The starting design is an antibody Fv that sits against a largely helical face of the YfcL protein from Marinomonas primoryensis. All structures and binding effects described here are inferred by computation, not observed in experiments.

Target: MTITFAERADQLCDRLREMEHHAEEGDQLFYCAYLLGLLGLHSGTEGEGQKVFDNAFTTILQETLEVEGVMESDQENITALWETICKKEIS

Starting design: VH: EVQLVESGGGLIQPGGSLRLSCVVSGFTLLLYMMSWIRQAPGKGLEWVSVIIHGERAHYADSVKGRFTISRDSSQNTLYLQMNSLRAEDTAVYYCARYFHTFAAWGQGTLVTVSS VL: DIQMTQSPSPLSASVGDRVTITCQASQDISDRLNWYQQKPGKAPKLLIHDATSLQAGVPSRFSGSGSGTDFTFTISSLQPEDIATYYCQQSYNFTITFGGGTKVEIK

Computed backbone of the complex, before any changes:
Amino acid sequence: MTITFAERADQLCDRLREMEHHAEEGDQLFYCAYLLGLLGLHSGTEGEGQKVFDNAFTTILQETLEVEGVMESDQENITALWETICKKEIS
Amino acid sequence: EVQLVESGGGLIQPGGSLRLSCVVSGFTLLLYMMSWIRQAPGKGLEWVSVIIHGERAHYADSVKGRFTISRDSSQNTLYLQMNSLRAEDTAVYYCARYFHTFAAWGQGTLVTVSS
Amino acid sequence: DIQMTQSPSPLSASVGDRVTITCQASQDISDRLNWYQQKPGKAPKLLIHDATSLQAGVPSRFSGSGSGTDFTFTISSLQPEDIATYYCQQSYNFTITFGGGTKVEIK
């Protein structure tokens, strides 16, 4: 069964909202907000396949972080968070 | 190049309303938290409000229930609706992009609340 | 709310002096503290983020230290262009607060 891009984006957003809910304060909240915003901007893309979506979004994320001039340390942390939510399974 | 430009300030009587605007360019508005910070003449900086993802907002106690922060990403504009204005709201109002620091600020717009 | 207590205010010093400004938070904020410089009629400018990290393009005479509740901002050798008001700001939560400011004057 192949997940649509819209369904994958929703799944990843749910994982981010869960992580945001468990975060007290600090940088985690900023990084979750960044990824939620970017996923929202790109969730309307047509297509199917989890790996296809995740690979395409990874490219979009890297390009966006560079164009927006995000500090290197924040780029590293946002990327690590993205990698974490891509592999996270929700039972 | 990141730019933020505030407008909408002016002279208003107590109890009146104003809406401030902040037009942004050089970055994607929705990816950042956005804030209003004010400074009364000769005084220090006072945080007013912040808007975060999902259009959730936080407010300083001094403005809760009277001020509303909002944004329109299609127009690259941040707003501050100020109702029930008081003399102590007199200040220069700055908009600023917030991503755990205020690295980008506008020039400010003056709001004067006086009888 | 996290209260930020900043001292001294005001401060007078001579060119070349070492200037030290302190900021105390009412609770542990880890390293979530930023320092800003504001000159009259201008918006604040970020100098130091996360207590110790110097913003790009900021002169190395500026430095920050501390974590938890007690933070220090230092100008190692005061220059005439450093006449300004300096603010600390906590970024620990979304109820953001600034210190009261320290006006630095040259004598």

Binder residues are marked heavy or light, and unmarked residues belong to the target. Numbering runs sequentially along each chain, without an antibody scheme.

The heavy chain makes most of the contact. Heavy Met33, Tyr98, Phe99 and His100 gather around the target's Phe30, while heavy Leu31 rests against Tyr34, Gly37 and Leu38. Acidic target residues border this patch: Glu68 meets CDR-H1, Glu20 meets CDR-H2, and Asp27 meets heavy His100 and light Arg32. Each round is compared with the working design, the best so far, which begins as this one.

What does heavy T28R + H53K do? Heavy Thr28 hydrogen-bonds to Glu68, while heavy His53 bonds to Glu20 and lies against Ala33 and Leu36.

Prediction: The pair is neutral and is not kept. Heavy Arg28 forms a salt bridge with Glu68 and a hydrogen bond to Thr64. Heavy Lys53 pairs with Glu20, but heavy Arg56 loses its own bridge there, so gains and losses may cancel.

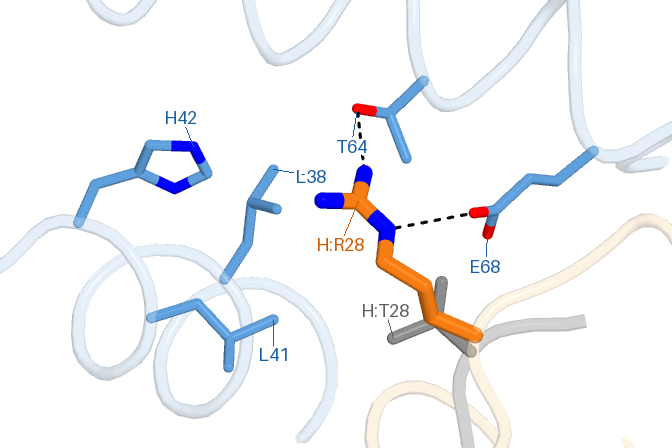
Heavy T28R near Thr64 and Glu68, with the old side chain gray, the new one orange and target residues blue. In every panel, a dashed line is a polar contact in that particular model; the text counts only contacts that most of the models share.

How does light D31N + Y92W fare? Light Asp31 has no steady partner, and light Tyr92 touches Glu25 and shares a backbone hydrogen bond with Gly26.

Prediction: Predicted binding is essentially unchanged, and the working design stays. Light Asn31 remains unengaged and light Trp92 still meets Glu25. The Gly26 bond disappears, as does the one from heavy His100 to Asp27, suggesting neither is decisive here.

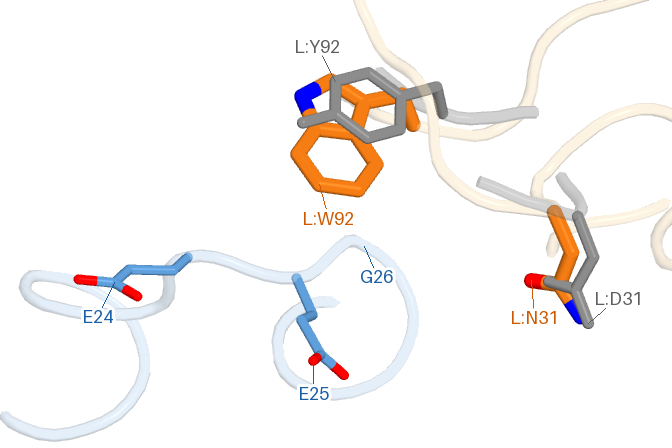
Light Y92W and D31N, shown with Glu24, Glu25 and Gly26.

What about heavy T28H + light H49Y? Heavy Thr28 bonds to Glu68, and light His49, a framework residue, leans on Met71.

Prediction: The variant ranks lower and is set aside. It cannot be placed reliably on the target, so contacts offer no explanation and neither change can be singled out.

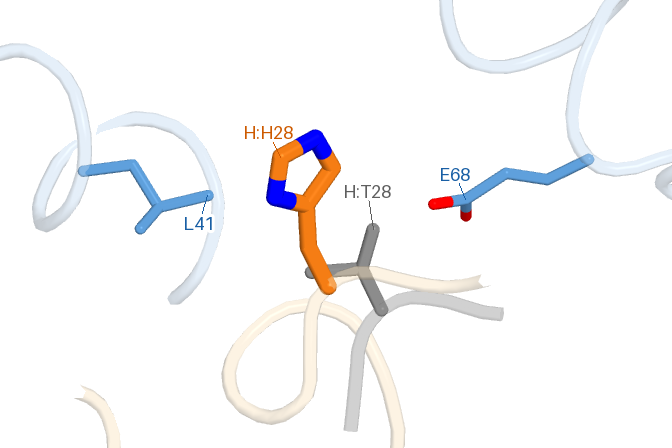
Heavy T28H with Leu41 and Glu68.

What happens with heavy F99G? In CDR-H3, heavy Phe99 lies against Phe30, Tyr31, Tyr34 and Asp74.

Prediction: The change is predicted to weaken binding and is dropped. No dependable bound arrangement emerges. Glycine removes a ring from an aromatic cluster and adds flexibility to the loop, either of which could account for the loss.

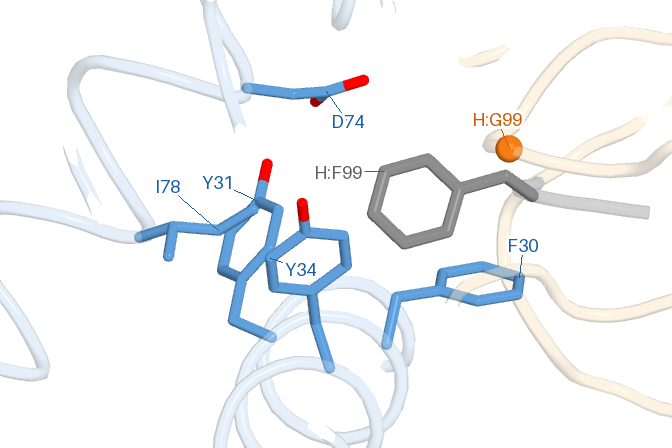
Heavy F99G among Phe30, Tyr31, Tyr34 and Asp74.

Where does heavy H53D + light Y92A land? Heavy His53 contacts Glu20, Ala33 and Leu36, while light Tyr92 contacts Glu25 and Gly26.

Prediction: It ranks higher and becomes the working design. Heavy Asp53 only grazes Leu36, and light Ala92 hardly reaches Gly26. Elsewhere, heavy Leu30 gains contact with Gly37, heavy Tyr32 with Tyr34 and heavy His100 with Tyr31, although heavy Leu31 leaves Leu41 and light Phe94 leaves Phe30. Smaller side chains may let neighboring loops settle better, but the credit belongs to the pair.

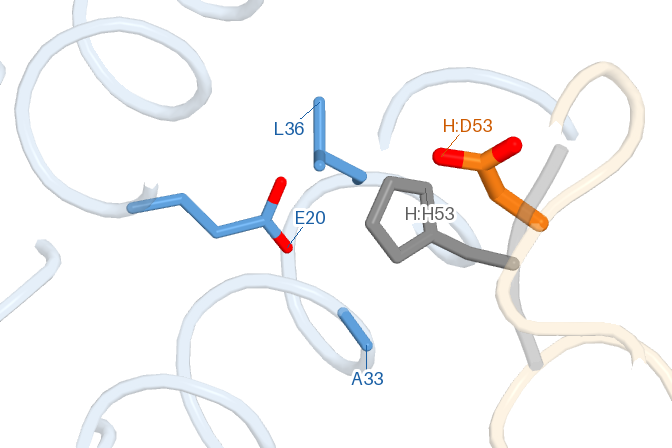
Heavy H53D beside Glu20, Ala33 and Leu36.

What does heavy L30Q do? In CDR-H1, heavy Leu30 now rests on Gly37 and Leu41.

Prediction: Predicted affinity increases, and the change joins the working design. Heavy Gln30 retains both contacts and adds a hydrogen bond to the backbone of Gly37. A glycine leaves the backbone of a helix accessible, which probably suits a long side chain ending in an amide.

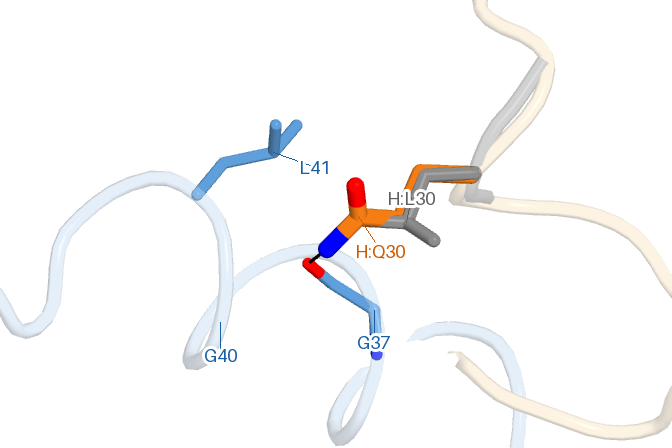
Heavy L30Q with Gly37, Gly40 and Leu41.

How does heavy L31I + light F94Y compare? Heavy Leu31 touches Tyr34, Leu38 and Glu68, and light Phe94 touches Glu20 and Leu29.

Prediction: Predicted binding is sharply reduced, and both changes are discarded. Light Tyr94 adds hydrogen bonds to Glu20 and the Leu29 backbone. Heavy Ile31 trades Glu68 for Gly37, while heavy Gln30 loses its hold on that glycine. Isoleucine branches closer to the backbone and may disturb its neighbor, though the two effects cannot be separated.

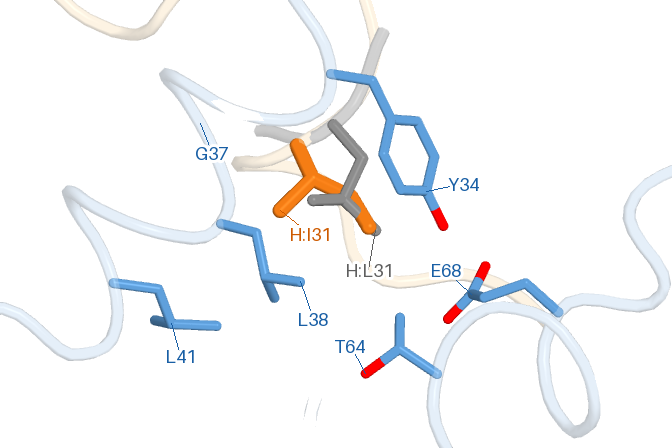
Heavy L31I with Tyr34, Gly37, Leu38 and Glu68.

What follows from heavy F27P? Heavy Phe27 makes only glancing contact with Glu68.

Prediction: The variant ranks far lower and is not kept. Heavy Pro27 meets Val67 as the binder shifts, and heavy Arg97 gains a salt bridge to Glu68. However, the backbone hydrogen bonds linking heavy Thr28 to Glu68 and heavy Gln30 to Gly37 are lost. The phenylalanine probably helps shape CDR-H1, even with little target contact of its own.

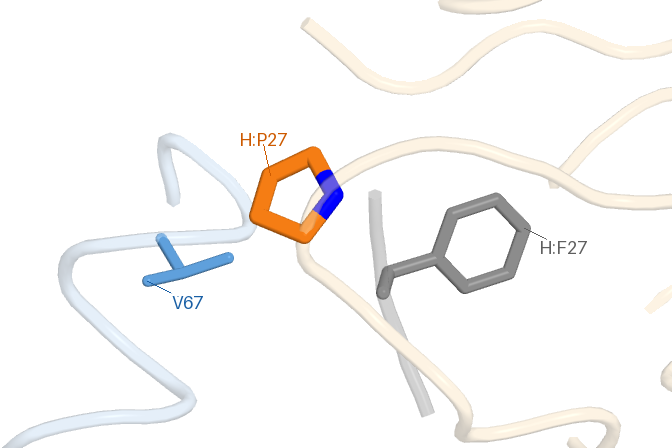
Heavy F27P near Val67, with the old binder laid onto the new pose.

What about heavy Q30P? Heavy Gln30 bonds to the Gly37 backbone and lies along Gly37 and Leu41.

Prediction: Predicted affinity decreases steeply, so glutamine stays. Heavy Pro30 finds no lasting partner, the binder moves, and heavy Leu31 comes away from Tyr34 and Leu38. Proline cannot donate a hydrogen bond, and its ring may also distort the loop.

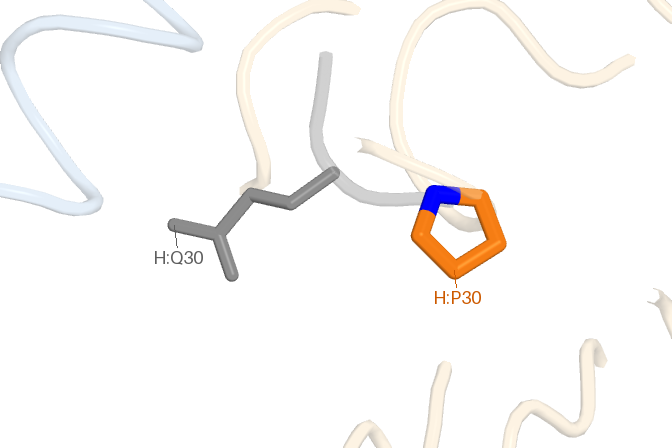
Heavy Q30P, with the old binder laid onto the new pose and no target residue close enough to draw.

How does heavy L31F fare? Heavy Leu31 sits against Tyr34, Leu38 and Glu68.

Prediction: The change is predicted to be strongly deleterious and is dropped. The binder's placement becomes uncertain, leaving the new contacts unknown. Phenylalanine is also hydrophobic, so the site plausibly depends on leucine's particular shape.

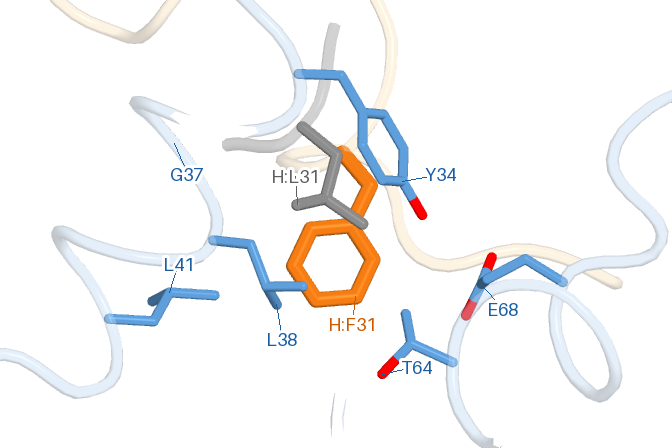
Heavy L31F with Tyr34, Leu38, Leu41 and Glu68.

What does heavy D53N + light S91G do? Heavy Asp53 brushes Arg17 and Leu36, and light Ser91 just reaches Gly26.

Prediction: The pair ranks far lower and is set aside. Heavy Asn53 skims Glu20, Ala33 and Leu36, and light Gly91 skims Phe30, while CDR-H1 loses some contact with Gly37 and Glu68. Removing a negative charge near Arg17 could be responsible, as could a more flexible CDR-L3.

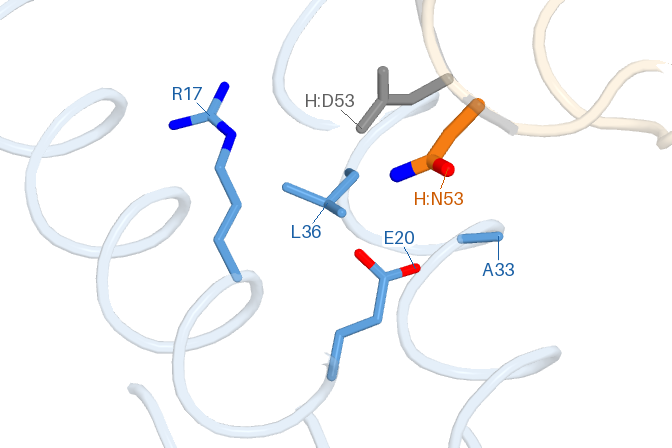
Heavy D53N with Arg17, Glu20, Ala33 and Leu36.

What happens with heavy D53A alone? It replaces the same aspartate at the fringe of Arg17 and Leu36.

Prediction: Predicted binding is reduced, so aspartate stays. Heavy Ala53 nestles against Ala33 and Leu36, but heavy Gln30 loses packing against Gly37. Together with the asparagine result, this suggests that negative charge near Arg17 is worth more here than closer packing.

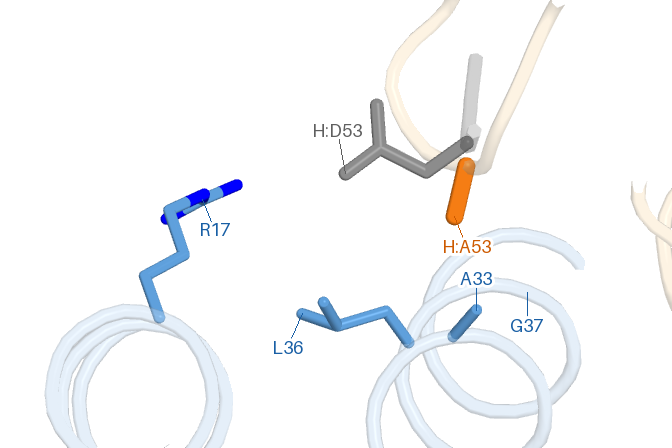
Heavy D53A with Arg17, Ala33, Leu36 and Gly37.

Where does light R32E land? In CDR-L1, light Arg32 forms a salt bridge with Asp27.

Prediction: The reversal is predicted to be neutral and is not carried forward. Light Glu32 sits near the like charge of Asp27, but it also touches Gly26 and hydrogen-bonds to its backbone. Either that compensates, or the original bridge contributes little.

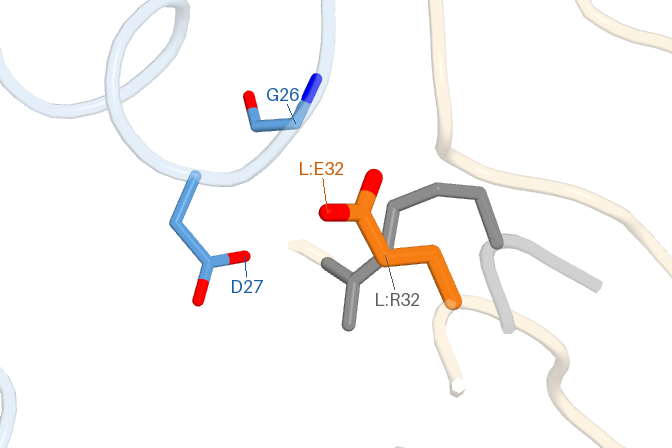
Light R32E beside Gly26 and Asp27.

How does heavy Y32R compare? Heavy Tyr32 rests against Tyr34 and hydrogen-bonds to Glu68.

Prediction: It is predicted to weaken binding greatly and is discarded. There is no trustworthy bound structure to read contacts from. Arginine could in principle pair with Glu68, but it probably cannot reproduce the combination of a flat ring and a precisely placed hydroxyl.

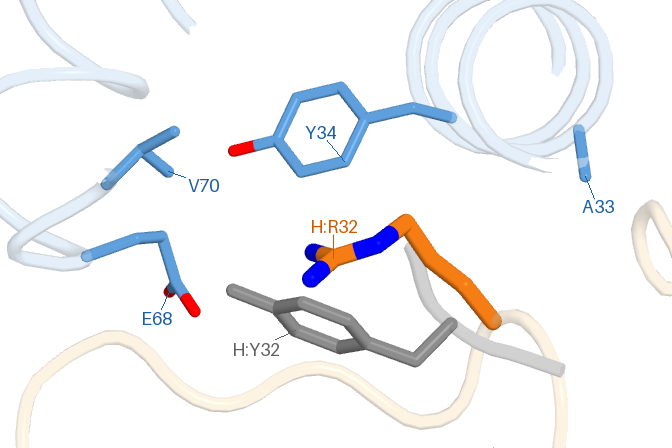
Heavy Y32R near Tyr34, Glu68 and Val70, with the variant laid onto the earlier design's pose.

What follows from heavy H100R + T101S? Heavy His100 bonds to Asp27 and Asp74 and lies against Phe30 and Tyr31, while heavy Thr101 has no consistent target contact.

Prediction: Predicted affinity decreases sharply, and neither change is kept. Heavy Arg100 forms salt bridges with both aspartates and retains Phe30 but loses Tyr31, and heavy Ser101 stays unengaged. The contacts do not readily explain so large a drop. Histidine's compact ring may fit better, or the threonine may support the loop.

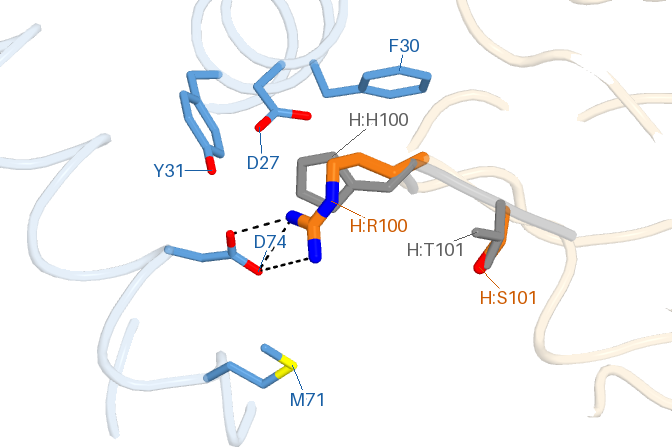
Heavy H100R and T101S with Asp27, Phe30, Tyr31 and Asp74.

What does heavy Y98P do? Heavy Tyr98 is one of the CDR-H3 residues surrounding Phe30.

Prediction: The variant ranks far lower, so tyrosine stays. Heavy Pro98 has no stable contact, and the binder repositions. Heavy Phe99 reaches Ile78, but heavy Thr28 and Gln30 lose their hydrogen bonds. Losing the aromatic ring and constraining the backbone likely unsettle the wider interface.

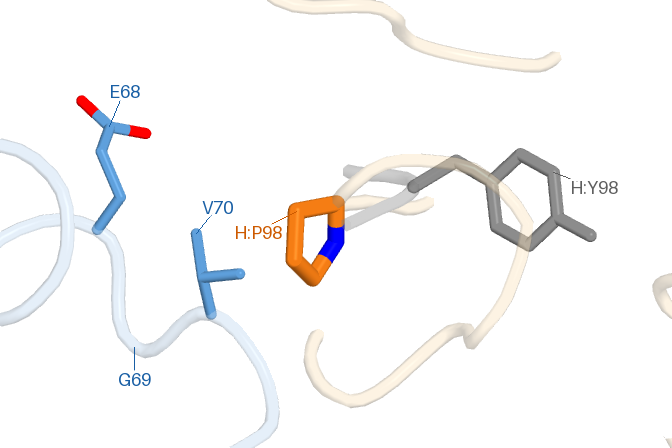
Heavy Y98P with Glu68, Gly69 and Val70, the old binder laid onto the new pose.

What about heavy L31D? Heavy Leu31 still contacts Tyr34, Leu38 and Glu68.

Prediction: Predicted binding is greatly reduced, and the change is dropped. The variant finds no convincing position on the target. A plausible reason is that aspartate gives up leucine's hydrophobic fit while bringing a negative charge toward Glu68.

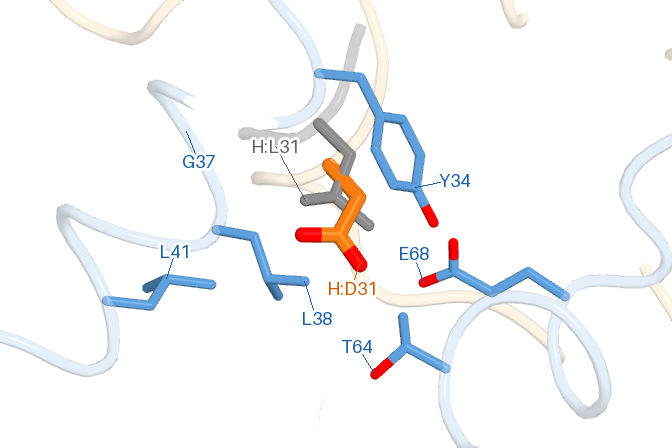
Heavy L31D with Tyr34, Gly37, Leu38 and Glu68.

The best design overall carries heavy L30Q + heavy H53D + light Y92A. It ranks far higher than the start, and its interface is predicted with moderate confidence.

Final design: VH: EVQLVESGGGLIQPGGSLRLSCVVSGFTLQLYMMSWIRQAPGKGLEWVSVIIDGERAHYADSVKGRFTISRDSSQNTLYLQMNSLRAEDTAVYYCARYFHTFAAWGQGTLVTVSS VL: DIQMTQSPSPLSASVGDRVTITCQASQDISDRLNWYQQKPGKAPKLLIHDATSLQAGVPSRFSGSGSGTDFTFTISSLQPEDIATYYCQQSANFTITFGGGTKVEIK

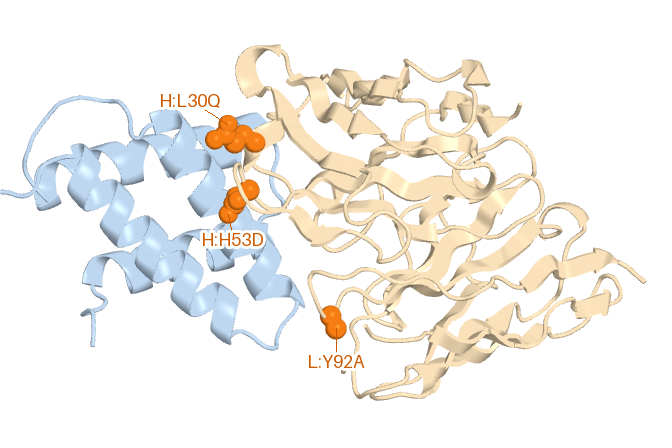
The whole final complex, with the target pale blue, the binder pale orange and side chains that differ from the start as orange spheres.

Against this target, the predictions favor a binder that covers the patch around Phe30 and Tyr34 with closely fitting side chains and hydrogen-bonds to its acidic border. In CDR-H3, that means rings: heavy Tyr98 and Phe99 against Phe30, and probably heavy His100 between Asp27 and Asp74. In CDR-H1, it means leucine at heavy 31 against Tyr34 and Leu38, tyrosine at heavy 32 linking Tyr34 with Glu68, and glutamine at heavy 30 reaching the Gly37 backbone. Heavy Thr28 adds bonds to Glu68. Heavy Met33 and Arg56 also make contact, though neither is tested by substitution.

Around that core, aspartate is favored at heavy 53, near Arg17. Light 92 does not appear to need a large side chain, and light 32 tolerates either charge.

The predictions disfavor proline at heavy 27, 30 or 98, glycine at heavy 99, an aromatic or acidic residue at heavy 31, and arginine at heavy 32. Extra salt bridges and hydrogen bonds are no guarantee of better predicted binding, especially when CDR-H1 loses its hold on Gly37 and Glu68 along the way.